# Minibinder design against Drosophila barrier-to-autointegration factor

The target was barrier-to-autointegration factor from Drosophila melanogaster, a small DNA-binding protein associated with the nuclear envelope.

Target sequence: MSGTSQKHRNFVAEPMGNKSVTELAGIGETLGGRLKDAGFDMAYTVLGQYLVLKKDEELFKDWMKEVCHASSKQASDCYNCLNDWCEEFL

Starting binder, 93 residues: SAREKLLEQRIFELILDFARYARKAEENGDEEAEKKAKEIAEEIIELIDELLEQFPDLSEMKKKFFRAILDYIEDKNPGKFREIIERIKERLQ

Here is the predicted structure of the unmutated complex.
């Protein structure tokens, strides 16, 4: 059924601290490995890109597709996870 | 380096604490939260100065990251903290 995943809910339940990029919704070991190879090993480094792109969903998803070959679904899940986290903690 | 990462993490944690107290001050008119937020902001400035002194080659991406978080916080909390947030951002130029 549509809606947020458990991974999404776990991530937004607390400040991200130094959590790995793989704890973000939509990012598993394969995408996480590619992100780490590109210099984005912590969840907050991906948050940085989301914020630098001014929360533009399509630009963020395009970046995700380019940097780690994310599907549209994976990129959207990650975007929504970061968006909800920012609303809760920033 | 490990030292650089520890300072960056500490700054990030303080920025989150700042955001929490700034929101509390704006939502409730809480003078104690406002005072605390401003104290945290001064501590952030001190740590940024220390980071840049020890690591003057800090990447532009990391500076943009900190400025972007502060822009988000300023947009969410207009008025009370604009000046001190701008002071923090000036250190990151």
């Amino acid at each position: 059924m549509s809606g947020t995943s458990q991974k999404h809910r776990n991530f937004v339940a607390e400040p991200m601290g130094n959590k790995s990029v793989t704890e973000l919704a939509g990012i598993g070991e394969t995408l996480g490995g590619r992100l780490k190879d590109a210099g984005f090993d912590m969840a907050y480094t991906v948050l940085g890109q989301y914020l630098v792109l001014k929360k533009d969903e399509e630009l963020f998803k395009d970046w995700m597709k380019e940097v780690c070959h994310a599907s549209s679904k994976q990129a959207s899940d990650c975007y929504n996870c970061l968006n909800d986290w920012c609303e809760e903690f920033l | 380096s490990a030292r650089e990462k520890l300072l960056e993490q500490r700054i990030f944690e303080l920025i989150l604490d700042f955001a929490r107290y700034a929101r509390k001050a704006e939502e409730n008119g809480d003078e104690e939260a406002e005072k605390k937020a401003k104290e945290i902001a001064e501590e952030i400035i001190e740590l940024i100065d220390e980071l840049l002194e020890q690591f003057p080659d800090l990447s532009e991406m990391k500076k943009k990251f900190f400025r972007a978080i502060l822009d988000y916080i300023e947009d969410k909390n207009p008025g009370k903290f604009r000046e001190i947030i701008e002071r923090i951002k000036e250190r990151l130029q």

The site was largely helical and nonpolar, including target residues F40, Y44, L47, G48, L51, V52, W85 and L90. The starting binder covered it with helices 1 and 3. Binding was never measured, and all structures and outcomes here are computed predictions. Each round was compared with the parent sequence, the best design up to that point.

## Round 1: R to E at position 23, L to I at 58, F to L at 65, Y to F at 72

This set was predicted to be probably damaging and was dropped. On binder helix 1, E23 lost the arginine's hydrogen bonds to the backbone of target E88 and L90. On helix 3, F72 lacked the hydroxyl that had bonded to target E87, and L65 shifted toward target F40, T45 and Q49. Loop position 58 had no lasting contact. The lost hydrogen bonds may have mattered, but no change was isolated.

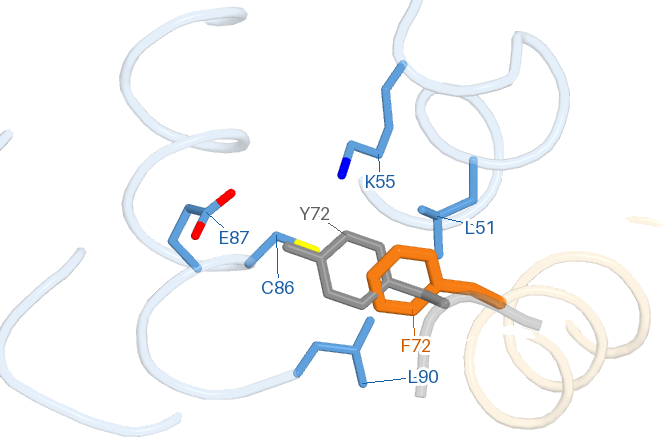
Y to F at position 72, with the old side chain gray, the new one orange, and target L51, K55, C86, E87 and L90 blue. In every panel, a dashed line is a polar contact in that particular model; a bond that most other predictions lack is treated as absent in the text.

## Round 2: A to M at position 68

Methionine was predicted to be severely damaging, so alanine stayed. This helix 3 position still touched target L51 and V52, but binder M61 lost target F40 and binder Y72 lost target L51. The longer side chain may have wedged apart closely fitting surfaces.

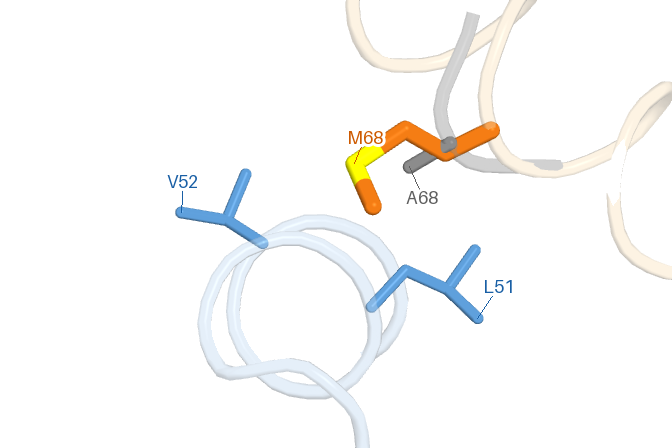
A to M at position 68, beside target L51 and V52.

## Round 3: L to E at position 16

This helix 1 change was predicted to be strongly advantageous and entered the parent sequence. Leucine had touched only target W85. Glutamate kept that contact, reached target P15 and hydrogen-bonded to the backbone of target M16 and G17. Exposed loop backbone offers polar groups that leucine cannot satisfy, which may explain why a polar residue suited this spot.

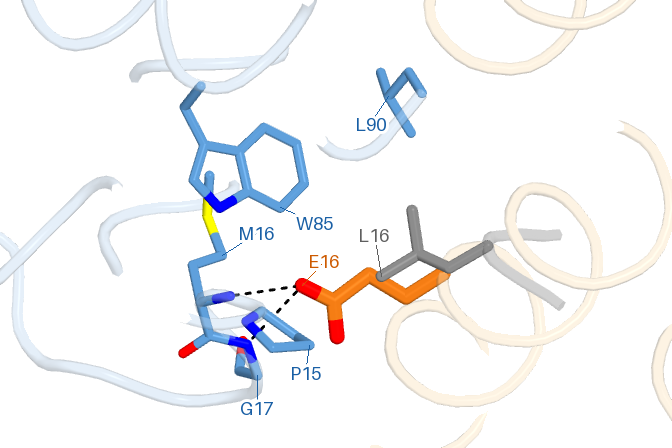
L to E at position 16, with target P15, M16, G17 and W85.

## Round 4: Q to D at position 9

Aspartate, predicted to be slightly advantageous, was carried forward. On helix 1, glutamine had rested against target N18 and M42. The shorter aspartate touched target M42 and Y44 and hydrogen-bonded to the tyrosine, a possible source of the small gain.

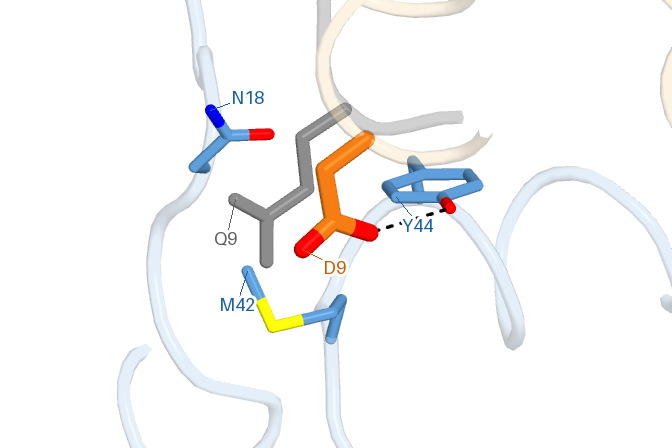
Q to D at position 9, near target N18, M42 and Y44.

## Round 5: E to T at position 16

Threonine was predicted to be tolerated, without displacing the parent sequence. It kept target W85 but gave up target P15 and the backbone hydrogen bonds to the loop. Those bonds therefore seemed dispensable, and the earlier gain may have owed more to replacing leucine with something polar.

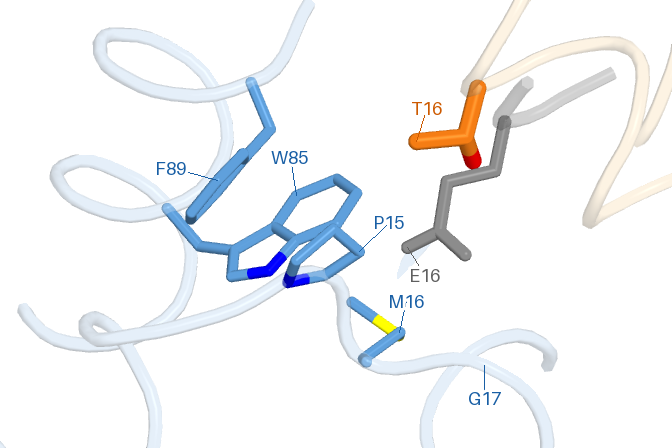
E to T at position 16, with target P15, M16, G17 and W85.

## Round 6: K to E at position 5

The charge reversal was predicted to be tolerated, though lysine was retained. A salt bridge from binder helix 1 to target D41 gave way to neighboring negative charges. The expected penalty did not appear, perhaps because water screens charges at the interface edge.

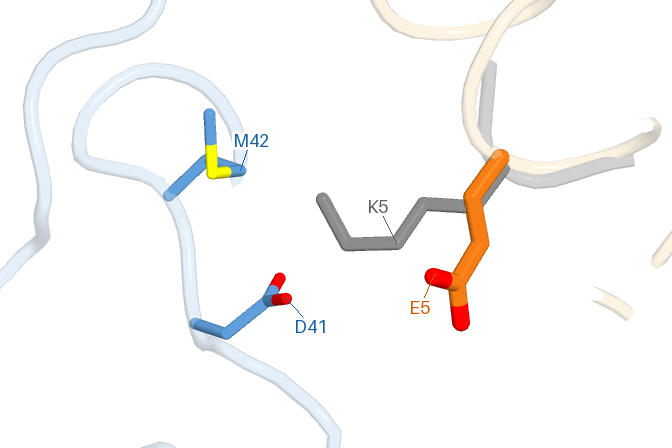
K to E at position 5, beside target D41 and M42.

## Round 7: F to Y at position 12, E to F at 16, M to I at 61, K to N at 62

Together these changes were predicted to be damaging, and none was kept. Binder F12, on helix 1, had touched target M16, G17, Y44 and L47, whereas tyrosine held only Y44. Binder F16 spread across target M16, Y44, L47, W85 and L90 but lost the backbone hydrogen bonds. On helix 3, I61 left target F40, and N62 lost a marginal contact with target T45. The new ring at 16 may have crowded position 12, although the effects could not be separated.

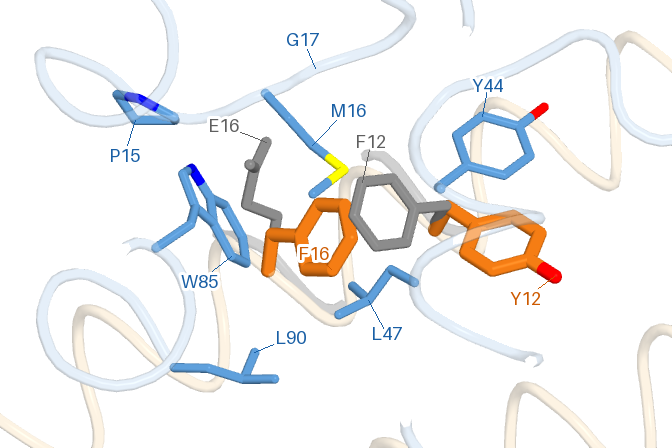
E to F at position 16 and F to Y at position 12, among target M16, Y44, L47 and W85.

## Round 8: D to T at position 9, F to Y at 12, M to V at 61, K to T at 76

The combination was predicted to be damaging and was set aside. Binder T9 lost the hydrogen bond to target Y44, and binder V61 fell short of target F40. On helix 3, T76 bonded to the backbone of target L90 instead of E87. This time binder Y12 kept the phenylalanine's partners. Tyrosine at 12 and a branched residue at 61 were shared with round 7, making either a suspect.

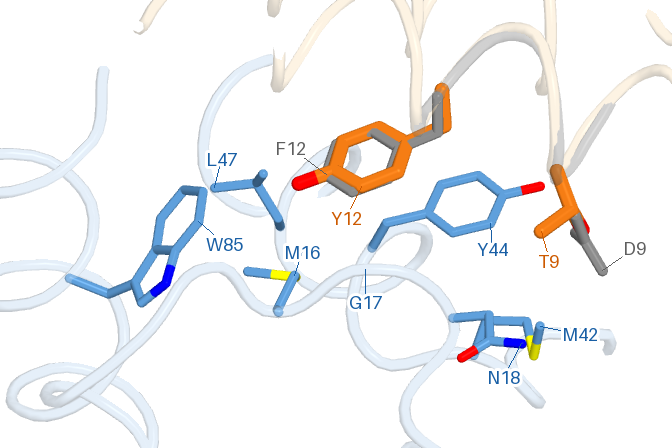
F to Y at position 12 and D to T at position 9, with target M16, N18, M42, Y44 and L47.

## Round 9: M to K at position 61

Lysine was predicted to be tolerated, and the parent sequence stood. Like methionine, it lay against target F40. A long, flexible chain could apparently reach that ring even with a charged tip.

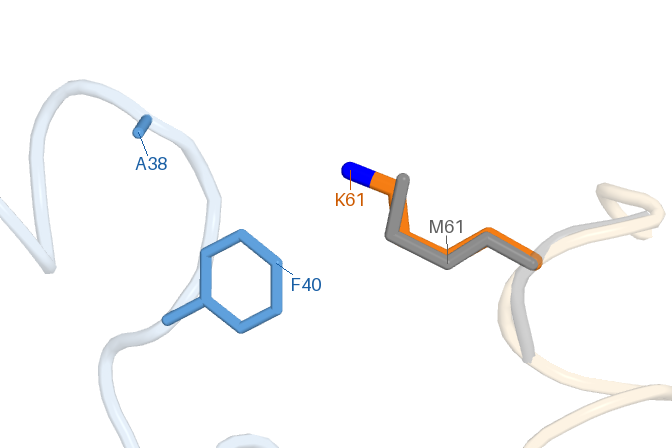
M to K at position 61, near target A38 and F40.

## Round 10: R to H at position 20, F to L at 65, G to P at 79, F to Y at 81

Predicted to be slightly advantageous, these changes all joined the parent sequence. Binder L65 kept target F40, T45, G48 and Q49 but released V52. Nearby, binder M61 gained target G39, and binder I69 moved from target L47 to G48. Position 20 on helix 1 and positions 79 and 81 on helix 4 had no lasting target contact. Helix 3 may have settled better, but effects on the binder's own fold were also possible.

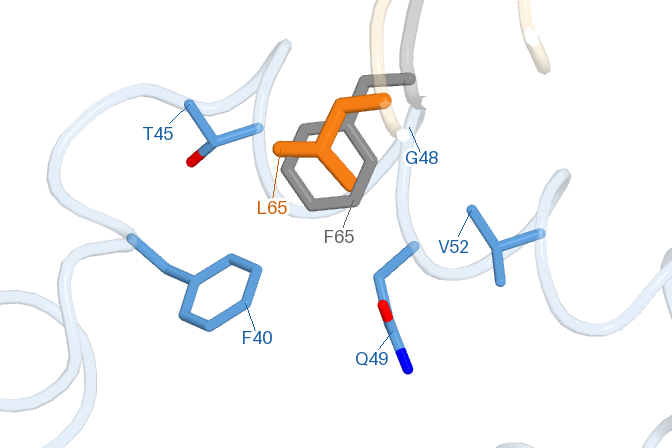
F to L at position 65, with target F40, T45, G48, Q49 and V52.

## Round 11: L to T at position 65

The change was predicted to be tolerated but was not adopted. Threonine touched target Y44 and G48, giving up F40, T45 and Q49, while binder I69 returned to target L47. The surface around target G48 seemed to accept more than one packing arrangement.

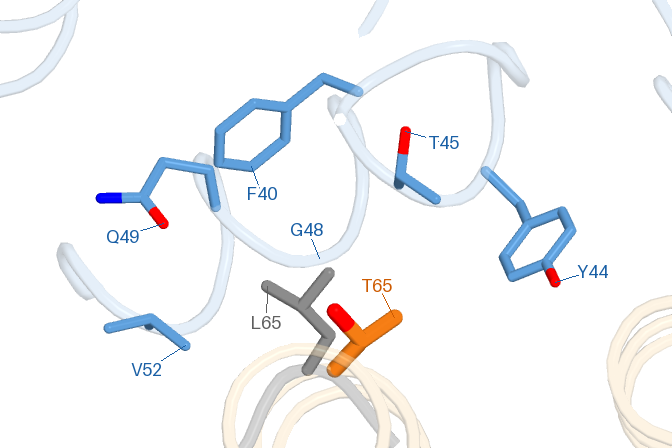
L to T at position 65, with target F40, Y44, T45, G48 and Q49.

## Round 12: E to F at position 8, D to S at 9, E to Y at 16, I to L at 73

This group was predicted to be severely damaging and was discarded. On helix 1, F8 leaned on target Y44, which glutamate had only grazed, while S9 left target M42 and Y44 and bonded to N18. Binder Y16 kept only target P15, losing W85 and the loop hydrogen bonds. On helix 3, L73 still met target L90. A bulky ring at 16 was a plausible contributor, though not an isolated one.

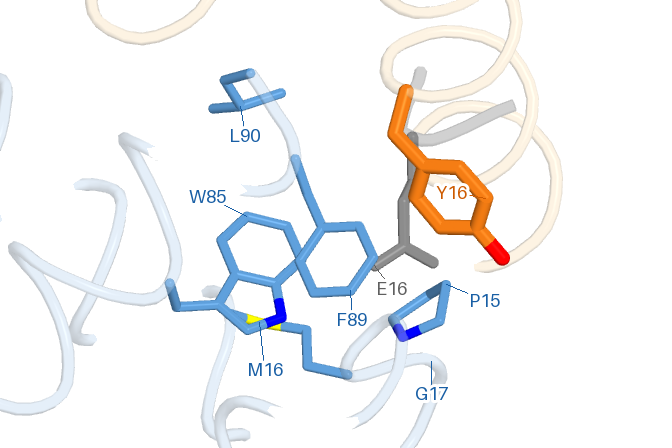
E to Y at position 16, near target P15, M16, G17 and W85.

## Round 13: E to W at position 16

Tryptophan was predicted to be damaging, so glutamate remained. It touched target P15 and W85 and bonded to the backbone of target F89 instead of M16 and G17. Binder F12, A19 and L65 lost target G17, L90 and F40, respectively, suggesting that the large ring disturbed the surrounding fit.

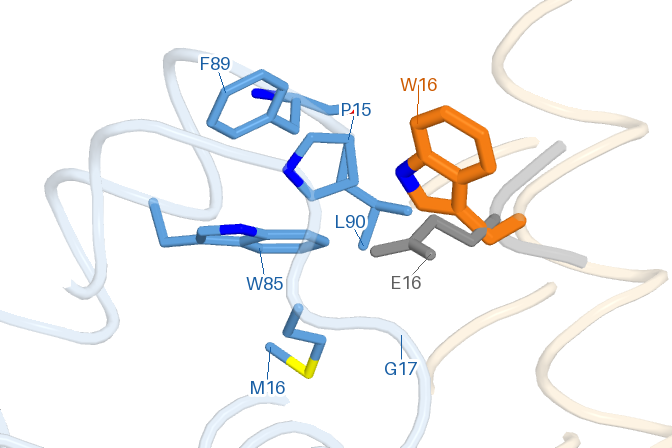
E to W at position 16, with target P15, M16, G17, W85 and F89.

## Round 14: D to T at position 9, E to M at 13, K to R at 35, I to M at 84

These changes were predicted to be tolerated, leaving the parent sequence in place. Binder T9 kept only target N18. Its helix 1 neighbor M13 touched target G17, where glutamate had hydrogen-bonded to target N18. Positions 35 and 84, on helices 2 and 4, had no persistent target contact. In this combination, the hydrogen bonds from 9 and 13 appeared expendable.

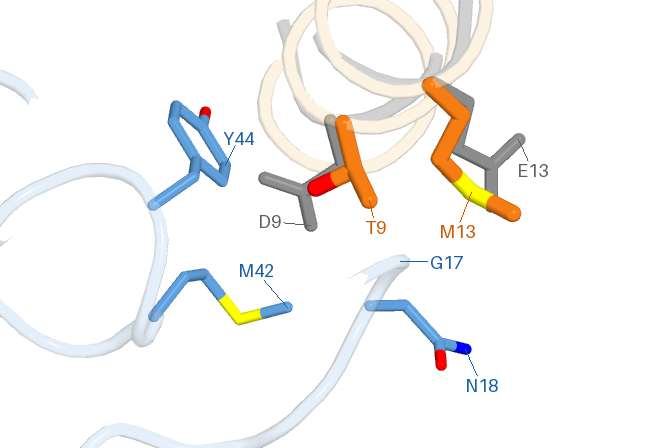
D to T at position 9 and E to M at position 13, beside target G17, N18, M42 and Y44.

## Round 15: D to Y at position 9

Tyrosine was predicted to be damaging and was not kept. It lay against target G17 and N18, abandoning M42 and Y44, while binder F12 lost target G17. Similar losses had been tolerated in round 14, so the ring's bulk seemed the likelier problem.

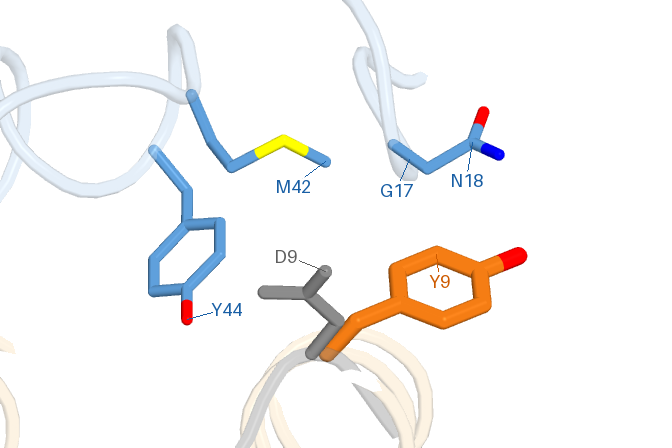
D to Y at position 9, with target G17, N18, M42 and Y44.

## Round 16: I to L at position 69

This helix 3 swap was predicted to be tolerated, and isoleucine stayed. Leucine held target L51 and exchanged target G48 for L90. Either hydrophobic shape appeared to suit this nonpolar patch.

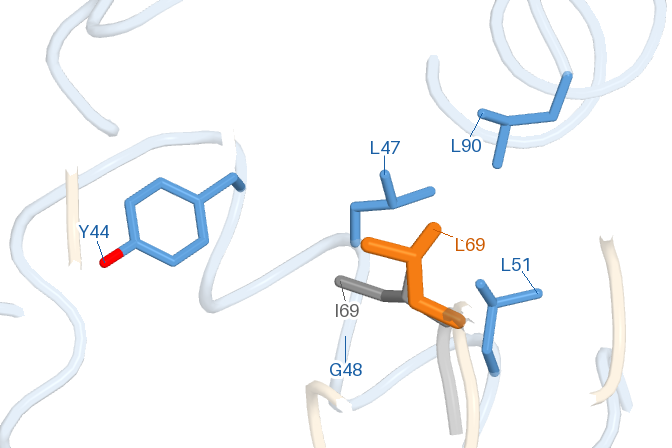
I to L at position 69, near target G48, L51 and L90.

## Round 17: E to I at position 16

Isoleucine was predicted to be damaging and was rejected. It touched target W85 and L90 but lost target P15 and the loop hydrogen bonds. Similarly branched threonine had lost these without penalty in an earlier parent sequence, which pointed to polarity as the useful property.

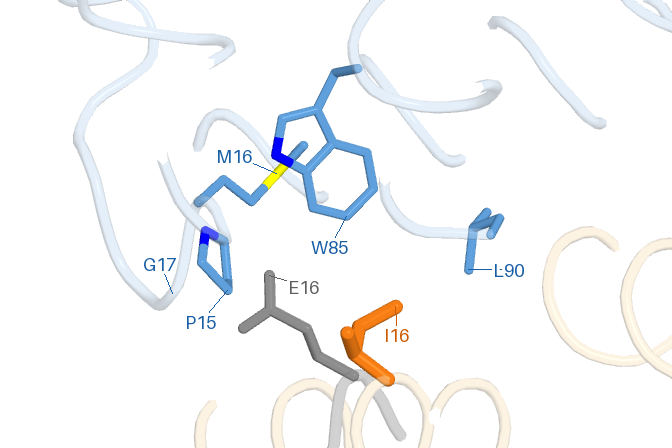
E to I at position 16, with target P15, M16, G17, W85 and L90.

## The final design

The best design came from round 10 and was predicted to be far better than the start. It carried Q to D at position 9, L to E at 16, R to H at 20, F to L at 65, G to P at 79 and F to Y at 81. Its interface was modelled with confidence.

Final sequence: SAREKLLEDRIFELIEDFAHYARKAEENGDEEAEKKAKEIAEEIIELIDELLEQFPDLSEMKKKLFRAILDYIEDKNPPKYREIIERIKERLQ

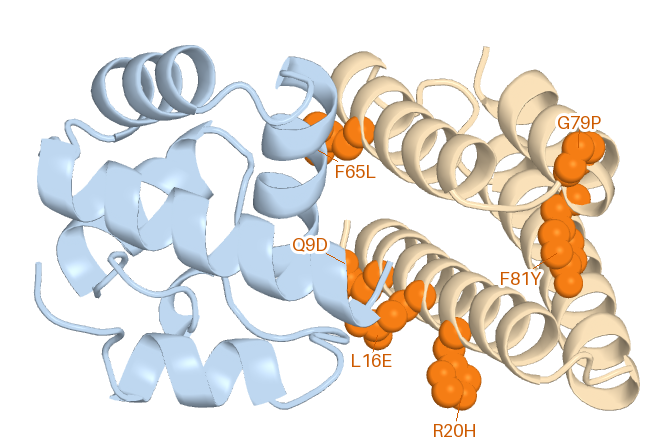
The final complex, with the target pale blue, the binder pale orange and side chains that differ from the start as orange spheres.

## What this target wants from a binder

On binder helix 1, the predictions most clearly favored a polar residue, glutamate or threonine, at position 16, beside target W85 and the P15 to G17 loop. Leucine, isoleucine and tryptophan fared worse there, as did combinations containing phenylalanine or tyrosine. Position 9 slightly favored aspartate over glutamine near target Y44 and disfavored tyrosine. Binder F12 covered target M16, Y44 and L47, and was replaced only within damaging combinations.

On helix 3, the predictions strongly favored small alanine over methionine at 68, facing target L51 and V52. Other positions were more permissive: long methionine or lysine at 61, leucine or threonine at 65, and isoleucine or leucine at 69. Binder A19, R23, Y72, I73 and K76 surrounded target L90, though none was tested alone. Overall, the predictions favored avoiding excess bulk at 9, 16 and 68 and a nonpolar side chain at 16, while the salt bridge from position 5 mattered little.